# An antibody Fv against a Nocardia carrier domain-containing protein

The starting design is an antibody Fv whose heavy-chain and light-chain loops sit against a largely acidic patch of a carrier domain-containing protein from Nocardia.

Target sequence: MTQSTEIDADIRDAMVDIVAGVLELDAAEISWNGDFREDYDADSLQGIQILAALERRFGIIISPERLPEMVTLASTYALVLEALAEAGGGNGAR

Starting design: VH: EVQLVESGGGLVQPGGSLRLSCAASEFTISEKDMSWVRQAPGKGLEWVSVIKDGGEIYYADSVKGRFTISRDSSKNTLYLQMNSLRAEDTAVYYCARALKGVLLGYWGQGTLVTVSS VL: DIQMTQPPSPLFASVGDRVTITCRASQSIRKSLAWYQQKPGKAPKLLIYKASKLESGVPSRFSGSGSETEFTLTISSLQPDDFATYYCQQYKKVSQTFGQGTKVEIK

Co-folded model of the target and the binder:
């Protein structure tokens, strides 16, 4: 009953700052399950900007083909965790 | 339709405790930011506390250390445990849910808490 | 915390009047400002968010403007249903705060 089922606060906080910054929102305005498009009027360029910022912040690679999965902070967090596991050179199996 | 029903208000002596409940329907309580907002008789609105959908909890300075917000997903219910109550805590307490991200668009009808000797 | 100041209450008006209610923030909140309407014995109702965006189902006679520290709610032609108390609220910070309210009363 490991850390993989709990939200890592450091990752969450960094993601919130990045997403809020790109969407031009204050951190208090964005919610974990808020829909980037429907709730915050995000467009395709902002989606790409978020992906790029996450890659820089966490030193990871996220395929642009996965952009449709980046709907909420929650779904994006799952992608970041997956990418972090892959960046750890076999960490994805752990 | 979204519904929020508060309960647990009543008359209590200073220094006493009460627990307020807010039963939610038509949505899962953990999926939205949930807030308590109070209004003293004849006065304006005062934000009390929020539990964000990600689990972060914040309090107004006036209630910090005395009030505890929580939620129980199995009962789809928000709670406010109020301890060390003071006369100035007398108010109608509203449960409110975020509408679009952070905005409080859905409100219950409120429950009255009276703190009096 | 960010303090929100509304003008002295009550504001007296007649049906048909153009009513303007102001709200000032003690520091910039950009456009993170909401307006609520409240009638006696009822919960508040969201009218406007992001300073100027009208919530669904709210009559078009309501409008909002402003940014940074100065905000305005306008009712273009006051109706009998509009006699109520109006609150501004900042949501720029987690410690959200409301103005004291401005009660619109019949002249």
């Amino acid at each position: 009953m490991t850390q993989s089922t709990e939200i890592d606060a450091d990752i969450r906080d960094a993601m919130v700052d990045i997403v809020a910054g790109v969407l031009e929102l204050d951190a208090a305005e964005i919610s974990w399950n808020g829909d980037f498009r429907e709730d915050y009027d995000a467009d395709s360029l902002q989606g790409i900007q978020i992906l790029a910022a996450l890659e820089r912040r966490f030193g990871i690679i996220i395929s642009p083909e996965r952009l449709p999965e980046m709907v909420t902070l929650a779904s994006t967090y799952a992608l970041v965790l997956e990418a972090l596991a892959e960046a750890g050179g076999g960490n994805g199996a752990r | 339709e979204v519904q929020l029903v508060e309960s647990g208000g009543g008359l209590v002596q200073p220094g006493g405790s009460l627990r307020l409940s807010c039963a939610a329907s038509e949505f899962t309580i953990s999926e939205k930011d949930m807030s308590w907002v109070r209004q003293a008789p004849g006065k304006g609105l005062e934000w009390v506390s929020v539990i964000k959908d990600g689990g972060e909890i914040y309090y107004a300075d006036s209630v910090k250390g005395r009030f505890t917000i929580s939620r129980d997903s199995s009962k789809n219910t928000l709670y406010l445990q109020m301890n060390s109550l003071r006369a100035e805590d007398t108010a109608v307490y509203y449960c409110a849910r975020a509408l679009k991200g952070v905005l409080l668009g859905y409100w219950g009808q409120g429950t009255l808490v009276t703190v009096s000797s | 915390d960010i303090q929100m100041t509304q003008p002295p209450s009550p504001l007296f008006a007649s049906v048909g009047d153009r009513v303007t209610i102001t709200c000032r923030a003690s520091q910039s909140i950009r456009k993170s400002l909401a307006w609520y309407q409240q009638k006696p014995g009822k919960a508040p109702k969201l009218l406007i968010y992001k300073a100027s965006k009208l919530e669904s189902g709210v009559p078009s006679r309501f409008s909002g403007s402003g940014s940074e520290t100065e905000f305005t709610l306008t009712i273009s032609s006051l109706q009998p249903d509009d006699f109520a108390t109006y609150y501004c609220q900042q949501y720029k910070k987690v410690s959200q705060t409301f103005g004291q309210g401005t009660k619109v009363e019949i002249k």

All structures and outcomes here come from computer prediction, and real binding may differ. Residues are numbered sequentially along each chain, without an antibody numbering scheme.

Heavy-chain D53 rests against target S31 and W32 and hydrogen-bonds to the backbone of W32 and N33. Heavy-chain D33 bonds to target S31, heavy-chain K52 bonds to the backbone of target A28, and heavy-chain E56 forms a salt bridge with target R12. Heavy-chain V102 and light-chain S32 both meet target E29. Light-chain K53 and K92 pair with target D41 and D26, respectively, and light-chain V94 lies against target A28.

Each candidate is compared with the parent sequence, meaning the best design so far.

## The loops around target W32 and E29

Heavy-chain E31 grazes target N33, and heavy-chain V102 leans on target E29. In your view, is heavy-chain E31->D + V102->I a gain or a loss for binding? Seemingly neither; the prediction is a wash, and the parent sequence stays. The shorter acid still grazes N33, while isoleucine only brushes target A28 and E29. Both changes preserve the side chain's character, and neither adds a firm contact.

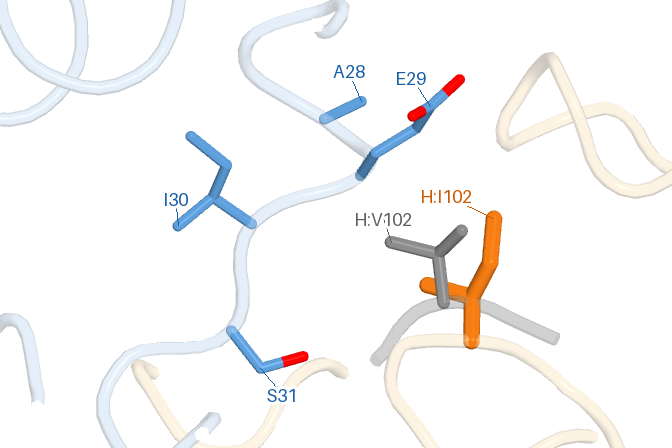
Heavy-chain V102->I beside target A28 and E29, with the old side chain gray, the new one orange and target residues blue. Here and below, any dashes link polar atoms that lie close in one sampled model; only those that persist from model to model count as bonds in the text.

Heavy-chain G54 makes only glancing contact with target R12 and W32. Is G54->D an upgrade? Yes, a predicted upgrade, and it enters the parent sequence. Aspartate settles against W32, offering surface that glycine lacks, and its charge may suit the nearby arginine. Elsewhere, light-chain S32 gains a hydrogen bond to target D26, while heavy-chain K52 loses its bond to target A28.

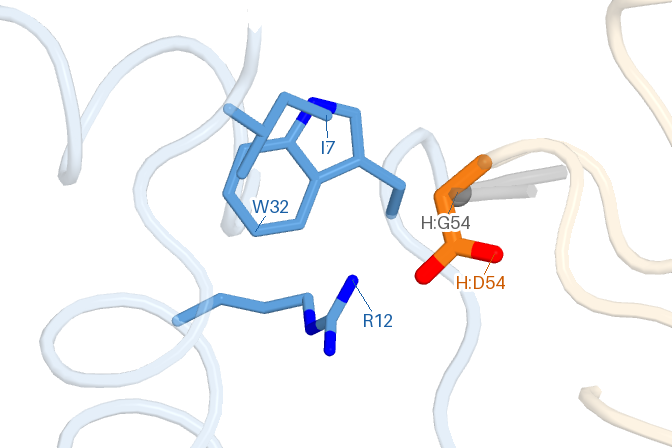
Heavy-chain G54->D with target I7, R12 and W32.

Light-chain S95 has no lasting contact with the target. Can you say whether S95->T raises binding? It doesn't; predicted binding is flat, and serine stays. Threonine makes no lasting contact either, so its extra methyl group probably has nothing to act on.

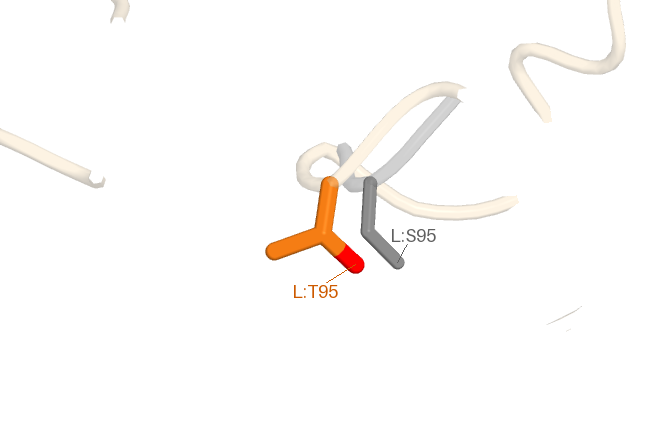
Light-chain S95->T, with no target residue near enough to draw.

Heavy-chain D53 lies against target S31 and W32, bonding to the backbone of W32 and N33 and to the N33 side chain. Up, down or flat: how does D53->F affect binding? Far down, in the prediction. The candidate has no reliable placement on the target, so its contacts cannot be read. A phenyl ring accepts none of those hydrogen bonds, and it may also be too bulky.

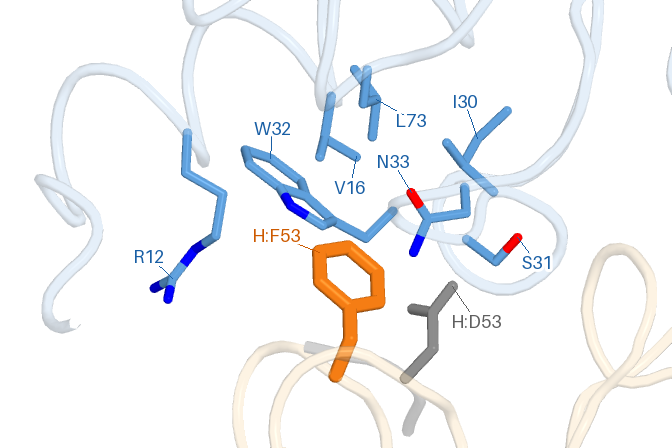
Heavy-chain D53->F among target residues including S31, W32 and N33.

Light-chain S32 hydrogen-bonds to target D26. For binding, is S32->Y an upgrade or a downgrade? A severe downgrade, as computed. Again, no dependable arrangement of the complex emerges. Tyrosine keeps a hydroxyl but carries it on a large ring, which plausibly overshoots the space that serine fits.

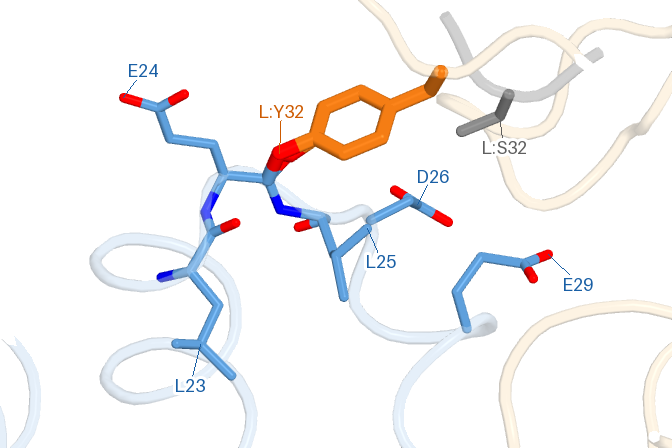
Light-chain S32->Y near target L25, D26 and E29.

## The flanks at target D39 and R12

Heavy-chain K100 rests on target D39 and bonds to its backbone. Does the K100->N variant hold the target more tightly? Seemingly not; its modelled grip stays similar, and lysine remains. Asparagine lies against target Y40 instead, and the backbone of heavy-chain G101 gains a hydrogen bond to target S31. The new contacts appear to balance the old.

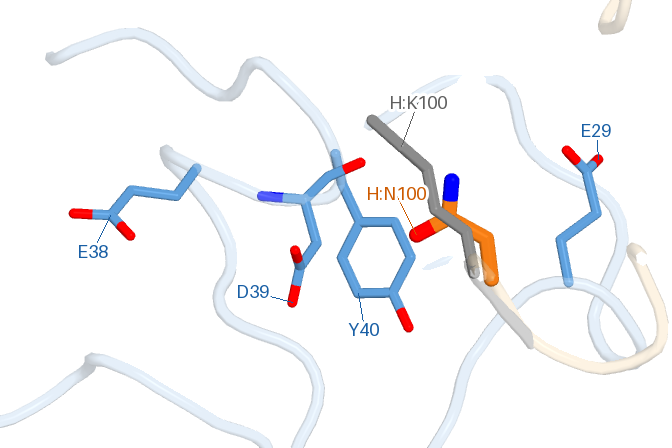
Heavy-chain K100->N near target D39 and Y40.

Heavy-chain E56 forms a salt bridge with target R12, and light-chain I29 skims target D26. Would you call heavy-chain E56->Q + light-chain I29->V a gain or a loss? A predicted gain, and both changes are carried forward. Glutamine rests against R12 without the charge pairing, valine still skims D26, and light-chain R30 gains a hydrogen bond to the backbone of target E24. Heavy-chain D54 pairs with R12 in this design, perhaps making a second acid unnecessary. Because the changes arrive together, neither can take the credit alone.

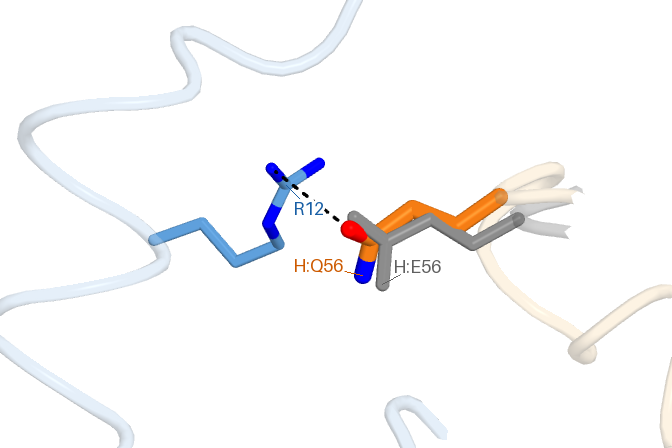
Heavy-chain E56->Q beside target R12.

## The stretch from target E24 to N33

Light-chain S32 still bonds to the acidic target D26. Is S32->K an upgrade? No, a large predicted downgrade. Despite its complementary charge, lysine finds no stable partner. The heavy chain gains hydrogen bonds to target A28, S31 and N33, but loses its D54 and Q56 contacts with target R12 and its K100 bond to target D39. This rearrangement suggests that the long side chain cannot fit without shifting the antibody.

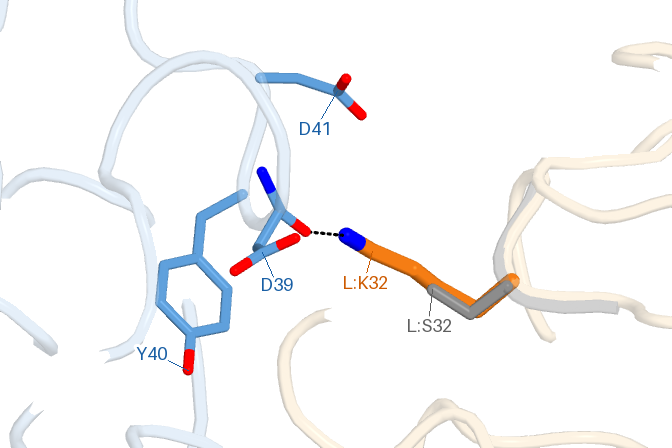
Light-chain S32->K, with the old binder laid onto the new pose, near target D39, Y40 and D41.

Heavy-chain D53 retains its packing and hydrogen bonds along target S31 to N33. Can you say whether D53->E raises binding? It doesn't; it lowers predicted binding sharply, leaving no trustworthy pose. Glutamate has the same charge and just one more methylene group. Taken with the phenylalanine result, this suggests that the site needs hydrogen-bond acceptors at precisely aspartate's reach.

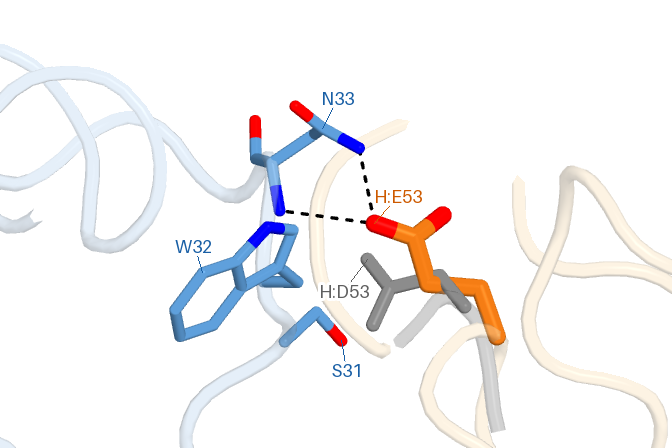
Heavy-chain D53->E with target S31, W32 and N33.

Light-chain K50 lies along target E29 and forms a salt bridge with it. Up, down or flat: where does K50->I take binding? Down, by the prediction. Isoleucine makes no sustained contact, and hydrogen bonds from heavy-chain V102 to target A28 and from light-chain R30 to target E24 disappear. A shorter, nonpolar side chain probably cannot replace lysine's reach and charge.

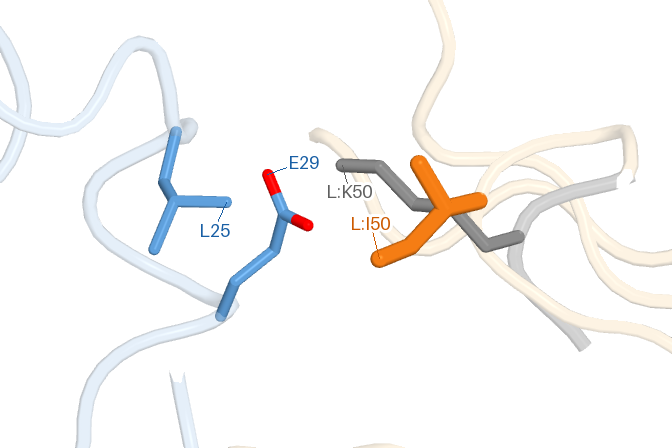
Light-chain K50->I near target L25 and E29.

Light-chain R30 bonds to the backbone of target E24 and forms a salt bridge with target D26. Is R30->Y an upgrade or a downgrade? A computed downgrade. Tyrosine keeps neither contact and establishes no other. Arginine's charged tip can donate several hydrogen bonds at once, which likely suits a carbonyl and a carboxylate lying close together.

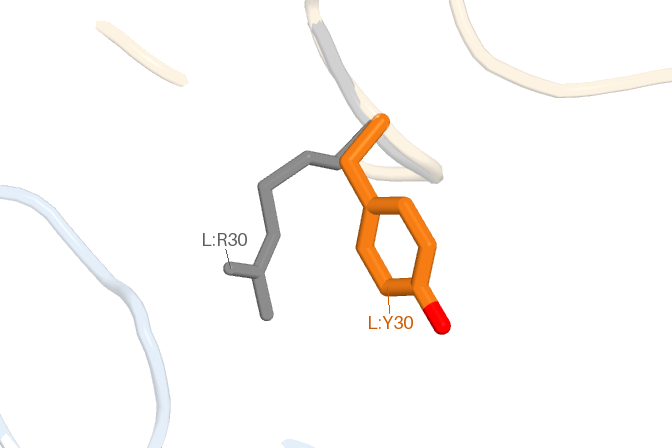
Light-chain R30->Y, with the old binder laid onto the new pose and no target residue near enough to draw.

## The second heavy-chain loop

Heavy-chain Q56 rests against target R12. Does the Q56->Y variant hold on more tightly? Seemingly not; its predicted grip loosens. Tyrosine both touches R12 and hydrogen-bonds to it, and heavy-chain V102 gains packing against target E29. However, heavy-chain K100, G101 and V102 lose their bonds to the backbone of target D39, E29 and A28, respectively. The local gain may come at the expense of another loop's seating.

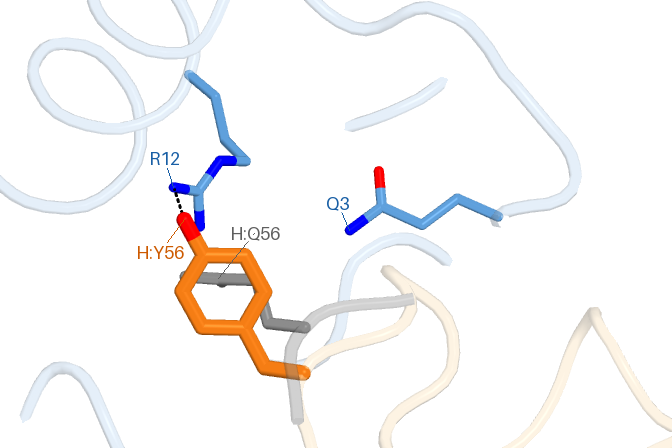
Heavy-chain Q56->Y with target Q3 and R12.

Heavy-chain D54 pairs with target R12 and leans on target W32. Would you judge D54->E a gain or a loss? A loss, as modelled. Glutamate touches target I7 and W32, but the salt bridge is gone. The added length seems to carry the charge out of position, and the extra packing apparently does not compensate.

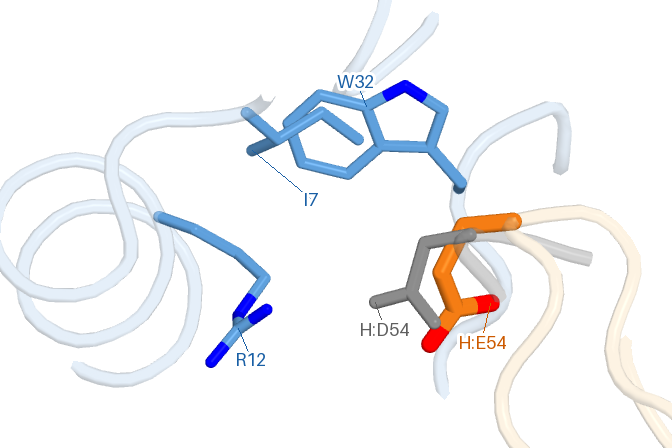
Heavy-chain D54->E with target I7, R12 and W32.

Heavy-chain K52 now only brushes target A28 and I30. Is K52->M an upgrade? No, a predicted downgrade. Methionine still brushes I30, and so small a difference in contacts does not explain the result. Losing a positive charge near an acidic surface is one possibility.

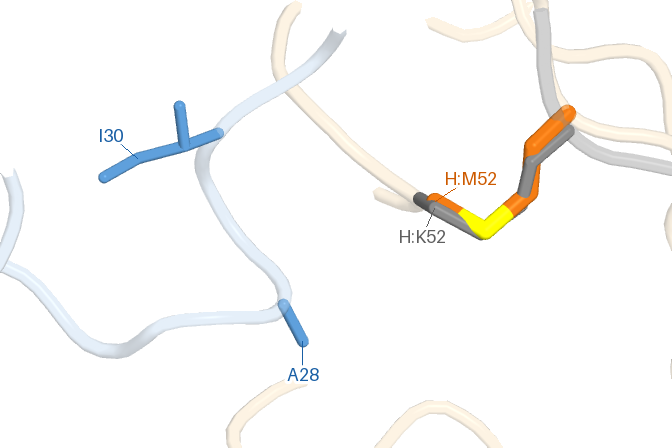
Heavy-chain K52->M beside target A28 and I30.

## Around target A28 and E29

We return to light-chain S32 and its hydrogen bond to target D26. Can you say whether S32->R raises binding? It doesn't; computed binding falls steeply. Arginine does reach target L25 and E29, forming a salt bridge with the latter, and other contacts appear at target E24, A28 and E29. Yet heavy-chain Q56 leaves target R12, and heavy-chain K100 and G101 lose their bonds to the target backbone. With tyrosine, lysine and arginine all faring badly, size is the likeliest shared problem.

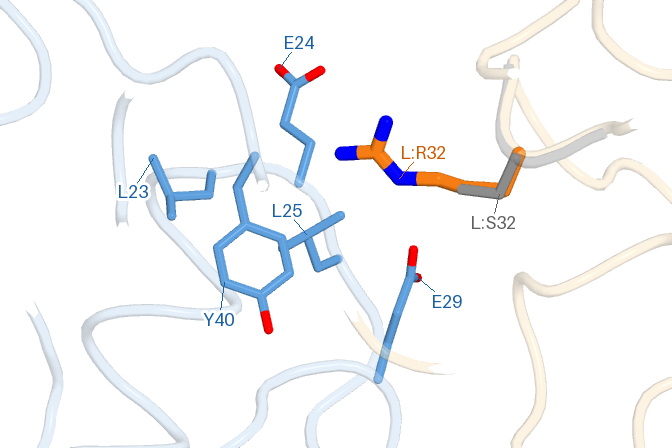
Light-chain S32->R near target E24, L25 and E29.

Light-chain Y91 lies against target E29. Up, down or flat: what does Y91->Q do to binding? Up, in the prediction, and the change joins the parent sequence. Glutamine only skims target A28 and E29, while heavy-chain D53 gains packing against target N33 and heavy-chain V102 against E29. Heavy-chain K100, G101 and V102 lose their bonds to the target backbone, so those bonds seem dispensable and cannot by themselves explain the earlier setbacks. Removing the ring may let neighbors settle, though the contacts give no clear reason.

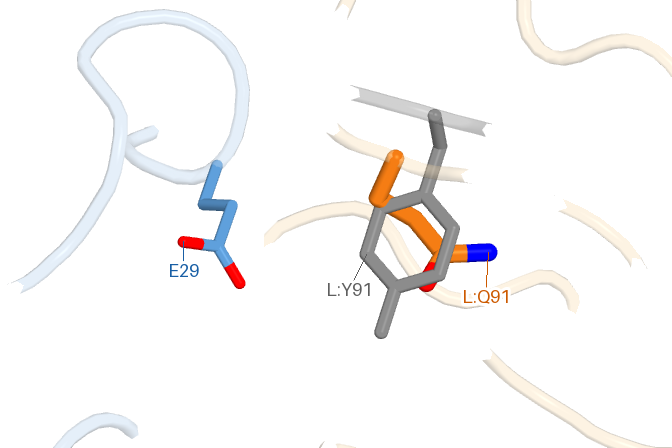
Light-chain Y91->Q beside target E29.

Heavy-chain K52 still makes only faint contact with target A28 and I30. Is K52->R an upgrade or a downgrade? Neither; it is predicted to be a sideways move, and lysine stays. Arginine rests on A28 and bonds to the backbone of both residues. Heavy-chain K100 regains its bond to target D39, and heavy-chain V102 trades packing at target E29 for packing and a backbone bond at A28. Set beside methionine, this suggests that positive charge matters more here than added contacts.

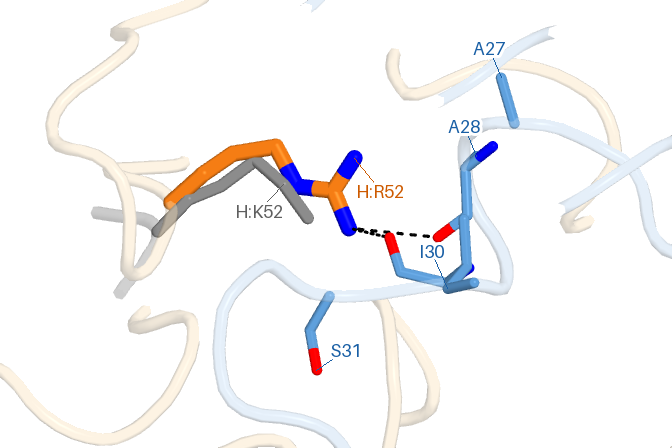
Heavy-chain K52->R near target A28, I30 and S31.

## The whole interface

The best design carries heavy-chain G54->D + E56->Q and light-chain I29->V + Y91->Q. Its predicted binding is far better than that of the starting design, with moderate confidence in the modelled interface.

Final design: VH: EVQLVESGGGLVQPGGSLRLSCAASEFTISEKDMSWVRQAPGKGLEWVSVIKDDGQIYYADSVKGRFTISRDSSKNTLYLQMNSLRAEDTAVYYCARALKGVLLGYWGQGTLVTVSS VL: DIQMTQPPSPLFASVGDRVTITCRASQSVRKSLAWYQQKPGKAPKLLIYKASKLESGVPSRFSGSGSETEFTLTISSLQPDDFATYYCQQQKKVSQTFGQGTKVEIK

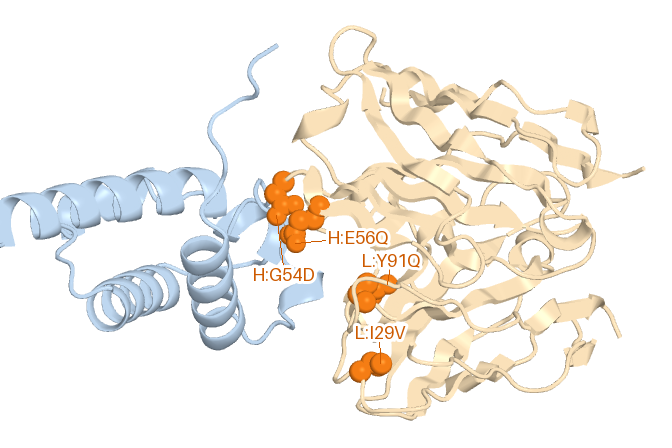
The final complex, with the target pale blue, the binder pale orange and side chains that differ from the start as orange spheres.

What does this target want from a binder? The predictions favor two short acids in the second heavy-chain loop: D53 to hydrogen-bond with target W32 and N33, and D54 to pair with target R12 while resting on W32. Nearby, they favor lysine or arginine over methionine at heavy-chain 52, and glutamine over tyrosine at heavy-chain 56.

On the light chain, they favor positive side chains facing the target's acids, with R30 at target D26 and K50 at target E29. Light-chain K53 and K92 also form salt bridges, though neither is tested. Light-chain 32 does best as a small serine, bonding to target D26 and E29, and light-chain 91 does better as glutamine than as tyrosine. Heavy-chain 31, 100 and 102 and light-chain 95 tolerate the changes tried.

The predictions argue against lengthening either key aspartate, putting a ring at heavy-chain 53, placing bulk at light-chain 32 even with a complementary charge, or trading the basic residues at light-chain 30 and 50 for aromatic or nonpolar ones.